# A minibinder against a GSCFA family protein

The target is a GSCFA family protein from Alphaproteobacteria.

Target sequence: MADNPYASGQDYQFWRRAVSRTEAHLVDPVTHPKFTLSRDDRIATAGSCFAQHISKRLGALGFNYFVPEAGTGLSAEECARGQYGVFSARYGNLYTVHQLNQLFGEAMRGEQKHETVWQREDGRFVDPYRPTVAPEGYGSPEEVAAAREEHLGFVRKVFTEADIFVFTLGLTEAWRSTEDGAVFPLAPGVAGGAFDETRHEFHNFDIDETRAELAAFLDRLREVNPEVKVLLTVSPVPLIATYEDRHVLVSTNYSKSVLRVAAQAACDASDRVDYFPSYEIITGSPTGGMYFEDDSREVNSVGVAHAMRSFVGAYTEDGGDRADMGLGQEDAEAYQDVAGIICDEEEVDRSVSS

Starting binder sequence: MSKLEKLRKIVIEEGKKKAKKYDGRLREVLLEVAKESEDKEFFEKVYKLFEEKYGGMIKYLKKYEPNQFDYFLKIIFKHYLKRYILRR

In silico complex, binder last:
Amino acid sequence: MADNPYASGQDYQFWRRAVSRTEAHLVDPVTHPKFTLSRDDRIATAGSCFAQHISKRLGALGFNYFVPEAGTGLSAEECARGQYGVFSARYGNLYTVHQLNQLFGEAMRGEQKHETVWQREDGRFVDPYRPTVAPEGYGSPEEVAAAREEHLGFVRKVFTEADIFVFTLGLTEAWRSTEDGAVFPLAPGVAGGAFDETRHEFHNFDIDETRAELAAFLDRLREVNPEVKVLLTVSPVPLIATYEDRHVLVSTNYSKSVLRVAAQAACDASDRVDYFPSYEIITGSPTGGMYFEDDSREVNSVGVAHAMRSFVGAYTEDGGDRADMGLGQEDAEAYQDVAGIICDEEEVDRSVSS
Amino acid sequence: MSKLEKLRKIVIEEGKKKAKKYDGRLREVLLEVAKESEDKEFFEKVYKLFEEKYGGMIKYLKKYEPNQFDYFLKIIFKHYLKRYILRR
Repeated sequence: MADNPYASGQDYQFWRRAVSRTEAHLVDPVTHPKFTLSRDDRIATAGSCFAQHISKRLGALGFNYFVPEAGTGLSAEECARGQYGVFSARYGNLYTVHQLNQLFGEAMRGEQKHETVWQREDGRFVDPYRPTVAPEGYGSPEEVAAAREEHLGFVRKVFTEADIFVFTLGLTEAWRSTEDGAVFPLAPGVAGGAFDETRHEFHNFDIDETRAELAAFLDRLREVNPEVKVLLTVSPVPLIATYEDRHVLVSTNYSKSVLRVAAQAACDASDRVDYFPSYEIITGSPTGGMYFEDDSREVNSVGVAHAMRSFVGAYTEDGGDRADMGLGQEDAEAYQDVAGIICDEEEVDRSVSS
Repeated sequence: MSKLEKLRKIVIEEGKKKAKKYDGRLREVLLEVAKESEDKEFFEKVYKLFEEKYGGMIKYLKKYEPNQFDYFLKIIFKHYLKRYILRR
């Protein structure tokens, strides 16, 4: 046999060994986890709507899902309506790396934004950076400001007190202020506010920008939380829409590629930053689209189960012993309800449906 | 009622229910899946082909997801059934 560099390669490095000869539901692309999670680790979550599956699974499996902004004193119905416990704090979807860095700067460094309130068509007010977390809205701009200050207090706890921070990278397309570059999770006018072409612009973050901002966030996070470990993953959920003059499938591929490369660069730079391949598990050709609902966008519960089984098997000390026994009946029913996942992007589709 | 017959009934009912939420091609596909599933002989044939192809996954789900097995089986079989019907 030839004396070449591949002769000593591991089985998982070869497509035919690791993928072609493996049943699709058994493909496990995690090879060298940099760290493990313990039951005592305070695990915080944020990101795009797919991150909610991770949050729910961690809680169901008895991990210490860290939720400083839990809606203490509110009923379960009030918490559900107000999006308490969906993530570690009530920040809504954080779709872009810029939003994550922006939130950090606001919470930890007092970096202020010029546009601080949106008004809805019904006259009520919302926080532009999380316009859907209060479905009833607020009665005044002052109430929005007070709610945001309280929220930022809890965000500070997330960043300073988490042992593990799990961030689901969503996309790269953004609407931002021309005045200060502040990024909104939704275009002005979709869920409040009014689009004004002199004050708002579209921007699609490229790889250089995304790498720089992710590196900056991780450096700043380490300054306030030196022991934190970060797990990055790319959401398998495609873009609901693109503002680029191209097919949304093409724009989705661009965004996911930028995020995948940025995540790799971040992992290469730090022993405390690792990548979990949820995108590859869910969207990979071995599954043939089996892990998506009929709309080819929402991930179904079988796909979520595969991703979470791989996660638990690789990142927990017991290697998945508890996950091998499955979930209890009550937890299993909650897990099946993927319609409970909150995706702010869906507001775009609703706003233009006929 | 056998487990397979229960599955057939669920596939038909859910197909009709979901089709009400959509229009265009997606609605047409969901209704066609429900319609074709009314044929017991066809449904059983396709289920047998599914078992031949996905036997390993079925065994895995039964062993490692026992509380969710019937639900997960439905999901992966519906995916297979839809692809089978559309490829004809």

All structures and binding effects here are computed rather than measured, and they may be mistaken.

## The loop before the binder's fourth helix

With Q68→N + Y71→L in place, the binder appears to underperform the baseline, which is the starting design. Binder Q68, in the loop, rests against target A332, while Y71, in helix 4, lies against target Q336 and hydrogen-bonds to its backbone. Leucine cannot make that bond, which may matter, but the candidate has no reliable modelled placement and neither edit can be singled out.

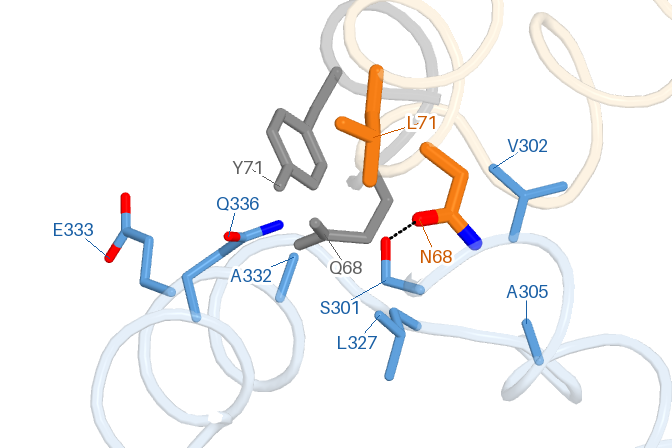
Q68→N + Y71→L near target A332 and Q336, with old side chains gray, new ones orange and target residues blue. Here and below, any dashes link polar atoms that lie close in one sampled model; the description keeps to bonds found in a majority of the models.

Following E65→Q, predicted binding is sharply reduced. Binder E65, in the same loop, only grazes target A305, R309 and G326. Glutamine keeps the size and removes the charge, so a lost attraction to nearby arginines is plausible, although the new complex is too uncertain to show it.

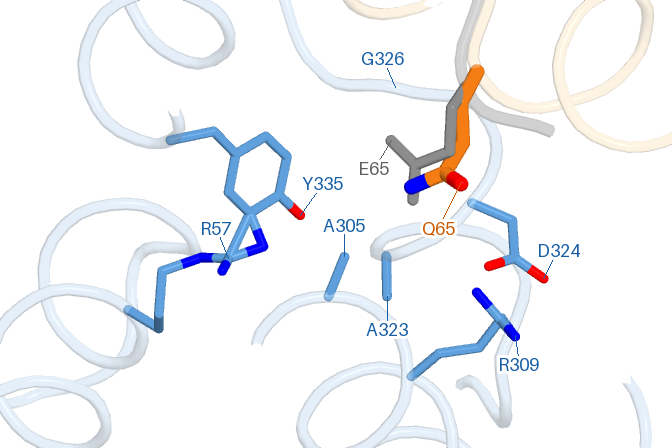
E65→Q with target R57, A305, R309 and G326.

## The target's glycine loop

What happens to predicted binding with H79→F is that it goes down. Binder H79, in helix 4, sits against target G289 and M290. Phenylalanine offers a less polar ring, but it finds no dependable position here, and the contacts do not explain the loss.

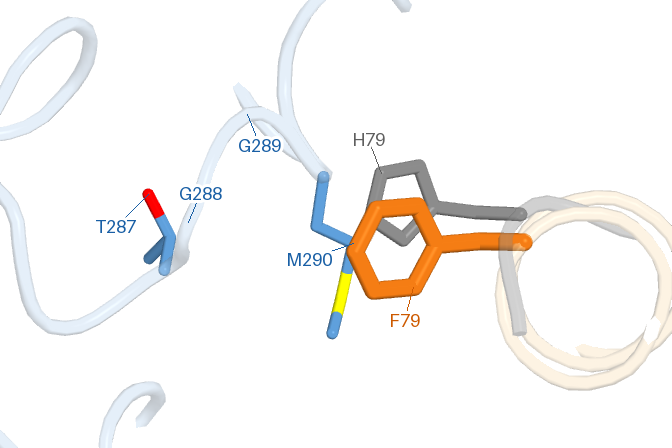
H79→F beside target G288, G289 and M290.

Q68→N + H79→F, compared with the baseline, is predicted to enhance affinity. Binder F79 covers target G288 as well as G289 and M290; glycines leave their backbone exposed, which can suit a flat ring. The shorter N68 gives up the contact with target A332, and binder Y71 trades its hydrogen bond to the Q336 backbone for contact with target Y335. Since H79→F alone fares worse, its value appears to depend on position 68. Both edits enter the baseline.

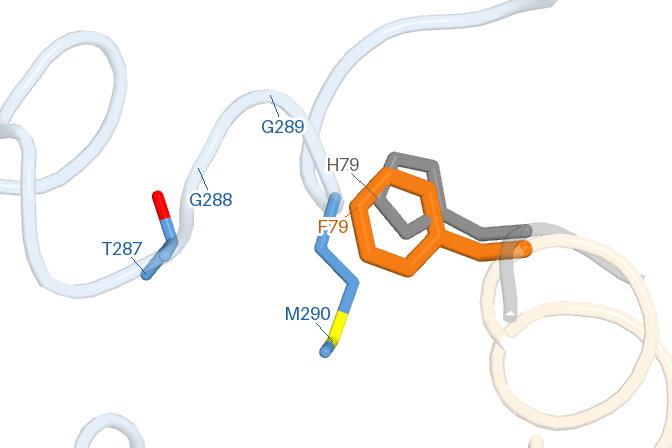
H79→F against target residues T287 to M290.

## Around target H25 and R309, and the binder's first helix

Swapping in Y60→W is expected to leave a weaker binder. Binder Y60, in helix 3, touches target H25, L26 and R309 and hydrogen-bonds to R309 and R322. Tryptophan keeps H25 and R309 and reaches A305 and H306, but loses L26 and those hydrogen bonds. Elsewhere, the binder's G56 backbone bonds to target H25, and binder E65 engages target R57 and the L327 backbone, while binder L26 leaves target D294. The gains apparently do not cover the losses in this setting.

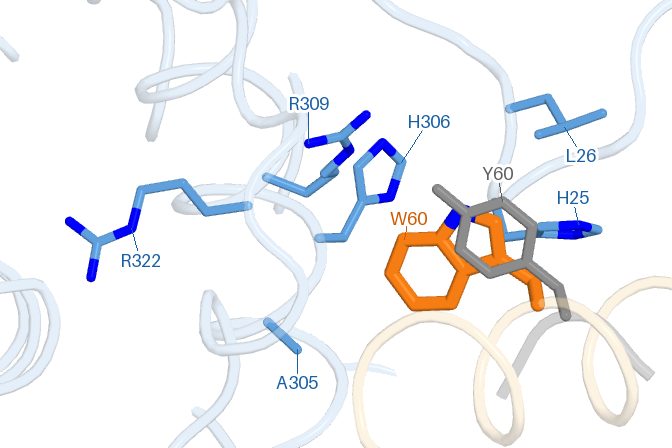
Y60→W among target H25, A305, H306, R309 and R322.

With E14→Q in place, the binder appears to fall far short of the baseline. Binder E14, in helix 1, merely brushes target Q336, and the candidate cannot be placed with confidence. So slight a contact does not account for so large a drop.

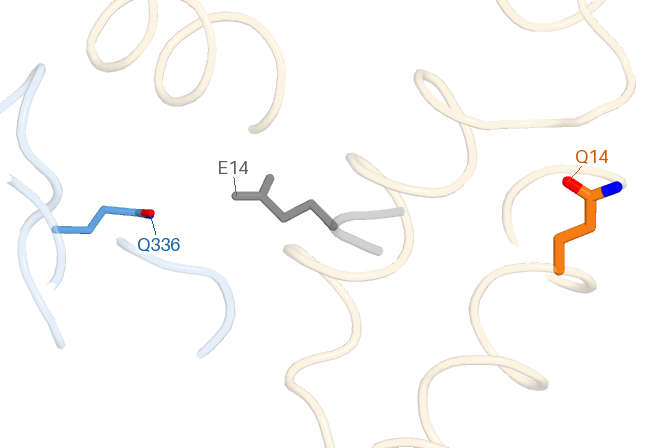
E14→Q near target Q336, with the variant laid onto the earlier design's pose.

Following Y60→W + Y71→L, predicted binding is reduced. The edits remove the binder hydroxyl that bonds to target R309 and R322, along with the ring that lies against target A332, Y335 and Q336. No trustworthy arrangement emerges, and because Y60→W is unfavorable alone, leucine's share is unknown.

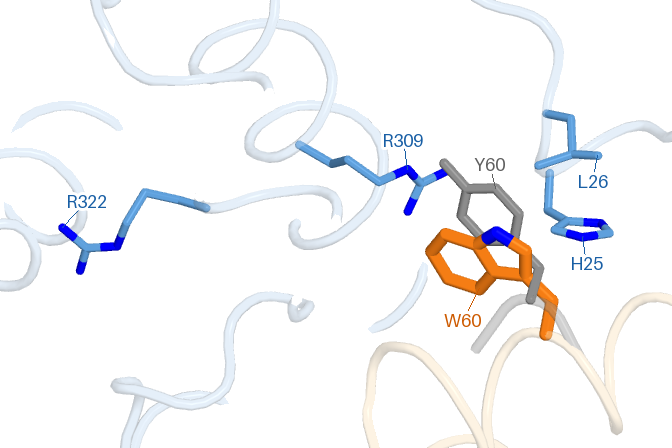
Y60→W near target H25, L26, R309 and R322.

What happens to predicted binding with E13→K + Y60→W is that it falls. Position 13, in binder helix 1, has no lasting target contact with either charge. W60 touches target H25 and R309 without tyrosine's hydrogen bonds. The binder's G56 backbone again bonds to H25, and its K82 settles against target D294, but the charge reversal does not rescue the tryptophan.

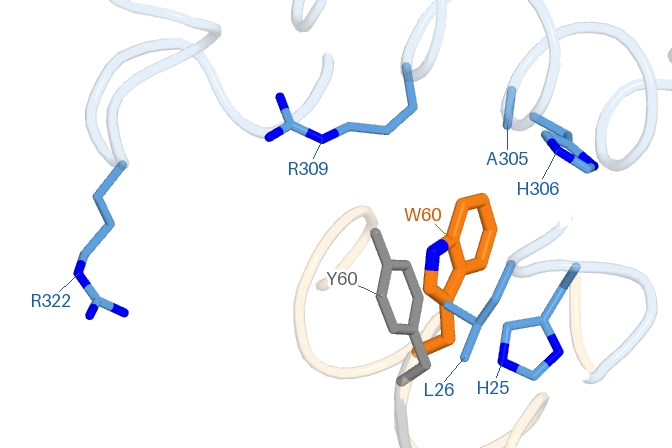
Y60→W with target H25, R309 and neighboring residues.

## The M290 patch and the acidic loop

M57→F + E65→I, compared with the baseline, is predicted to reduce affinity greatly. Binder M57, in helix 3, fits against target H25 and M290, while E65 just reaches target A305. A rigid ring may fit less well than flexible methionine, and isoleucine removes the charge at 65, as glutamine does. With no credible model of the complex, both remain conjectures.

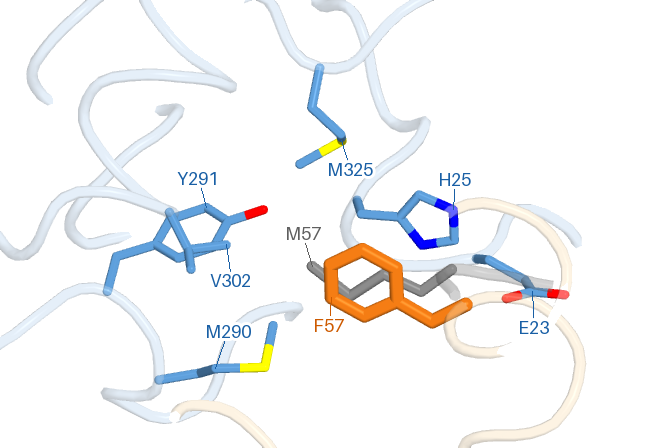
M57→F near target H25, M290 and Y291.

Swapping in K78→I + F79→H is expected to leave an about equally good binder, and the baseline stays. Position 78, in binder helix 4, makes no stable contact before or after. H79 keeps target G289 and M290 but loses G288. Binder Y54 leaves target M290 and Y71 leaves Y335, while binder Y22 meets target D294 and N68 hydrogen-bonds to Q336. These changes may offset one another, and phenylalanine at 79 does not look essential.

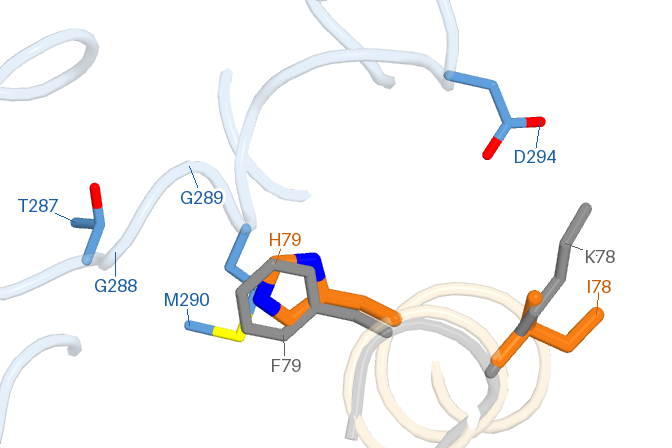
K78→I + F79→H near target G288, G289, M290 and D294.

With E14→Q + L30→N + Y60→W in place, the binder appears to outbind the baseline. In binder helix 2, L30 presses a hydrocarbon against target D294, whereas N30 hydrogen-bonds to it, a more natural pairing for a carboxylate. Q14 has no persistent contact, and W60 spans target H25, A305, H306 and R309. Binder Y22 gains contact with target D294, G56 with H25 and E65 with R57, while binder F72 leaves A305. Because E14→Q and Y60→W each fare worse alone, N30 is a tempting explanation, but it is never tested separately. All three edits are carried forward.

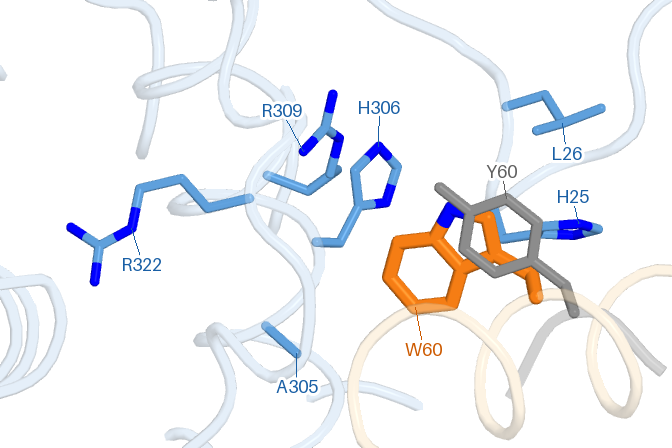
Y60→W with target H25, A305, H306 and R309.

## Target S301 and the binder's periphery

Following F72→E, predicted binding is enhanced, and the edit joins the baseline. Binder F72, in helix 4, lies against target S301 and V302. Glutamate retains both contacts and adds a hydrogen bond to S301, suggesting that this spot rewards a polar partner for the serine. Binder K18 gains a salt bridge to target D294 as N30 loses its bond there, and binder N67 engages target Q329 and the L327 backbone.

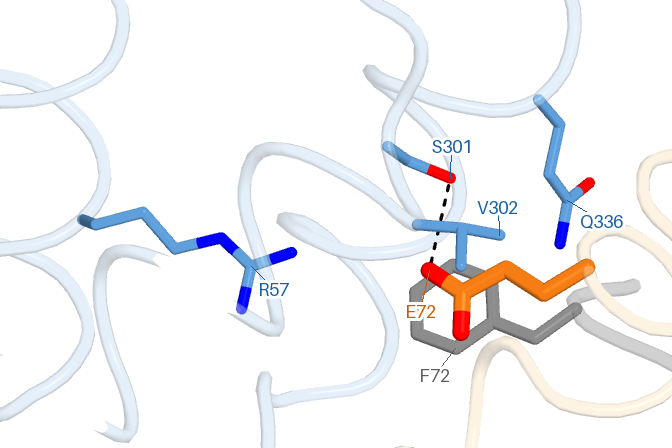
F72→E beside target S301 and V302.

What happens to predicted binding with K62→E + K78→M is that it goes up, so both edits are kept. Neither binder position, in helices 3 and 4 respectively, holds a steady target contact before or after. Binder N30 regains its hydrogen bond to target D294. The effect is presumably indirect, perhaps through the binder's lower positive charge or its helix packing; the contacts do not settle it.

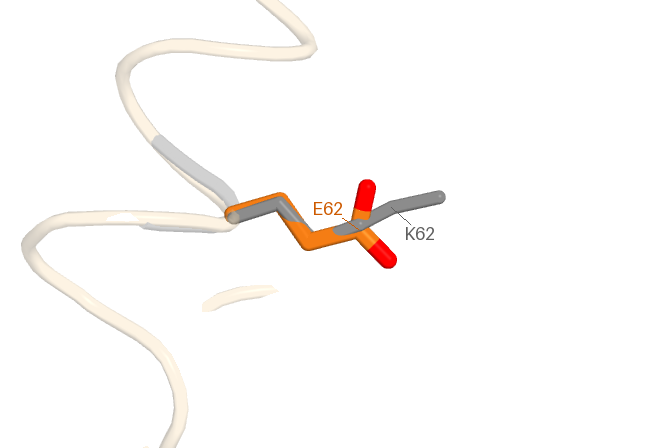
K62→E, with no target residue close enough to be drawn.

## The binder's third and fourth helices and their connecting loop

M57→K + Y64→F + Y71→R, compared with the baseline, is predicted to reduce affinity severely. Binder K57 keeps target H25 but loses M290 and Y291, a largely nonpolar surface ill suited to a charge. F64, lacking tyrosine's hydroxyl, loses both the hydrogen bond and the contact with target R309. R71 leaves target Y335 and Q336 to bond with S301. Binder W60 also slips from target A305 and H306 toward L26, and binder E65 switches its salt bridge from R57 to R309. The decline cannot be assigned to any one edit.

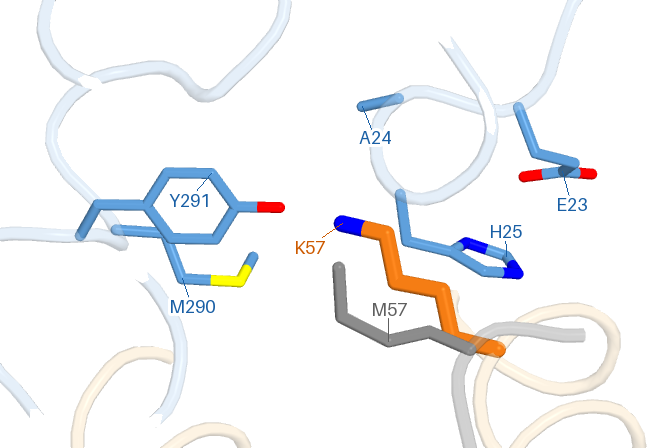
M57→K near target H25, M290 and Y291.

Swapping in N67→H + I75→T is expected to leave binding about the same, and neither edit is adopted. Binder H67 still lies along target G328 and Q329, exchanging asparagine's hydrogen bond to the L327 backbone for one to Q329. T75 keeps isoleucine's contacts with target N300 and V302, plausibly because both side chains branch close to the backbone. Binder Y64 loses its bond to target R309.

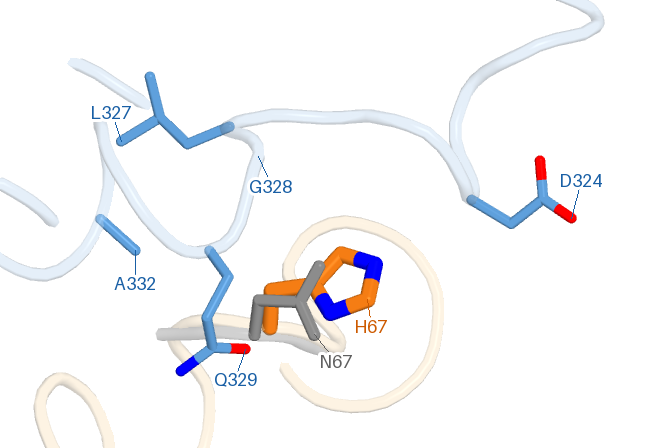
N67→H beside target L327, G328 and Q329.

## What the target favors

The best design carries E14→Q + L30→N + Y60→W + K62→E + Q68→N + F72→E + K78→M + H79→F. It is predicted to bind far better than the start, with a confidently modelled interface.

Final binder sequence: MSKLEKLRKIVIEQGKKKAKKYDGRLREVNLEVAKESEDKEFFEKVYKLFEEKYGGMIKWLEKYEPNNFDYELKIIFMFYLKRYILRR

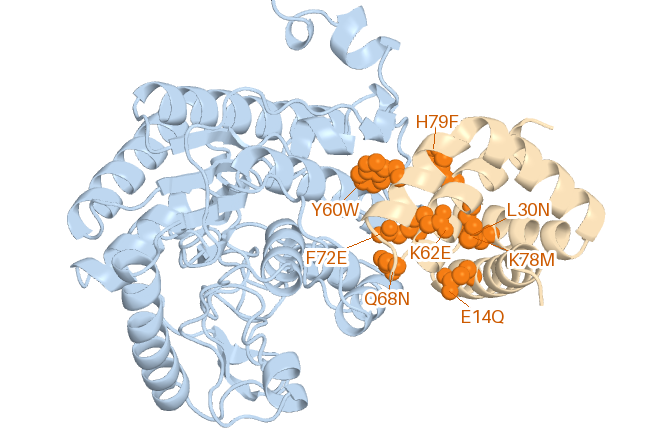
The final complex, with the target pale blue, the binder pale orange and side chains that differ from the start as orange spheres.

The predictions favor nonpolar cover for target M290, supplied by binder Y54, M57 and I76, and a ring at 79 over the neighboring glycines. Polar partners surround this patch: binder K18, N30 and K82 for target D294, glutamate at 72 for S301, and glutamate at 65 for R57. Tyrosines at binder 64 and 71 serve target R309 and the Y335–Q336 pair, while positions 67 and 75 appear to tolerate histidine and threonine together.

The predictions argue against neutralizing binder E65, and against replacing M57, Y64 or Y71, although those three are only changed alongside other edits. Q14, W60 and F79 are favored only in combination, so they should not be transplanted singly.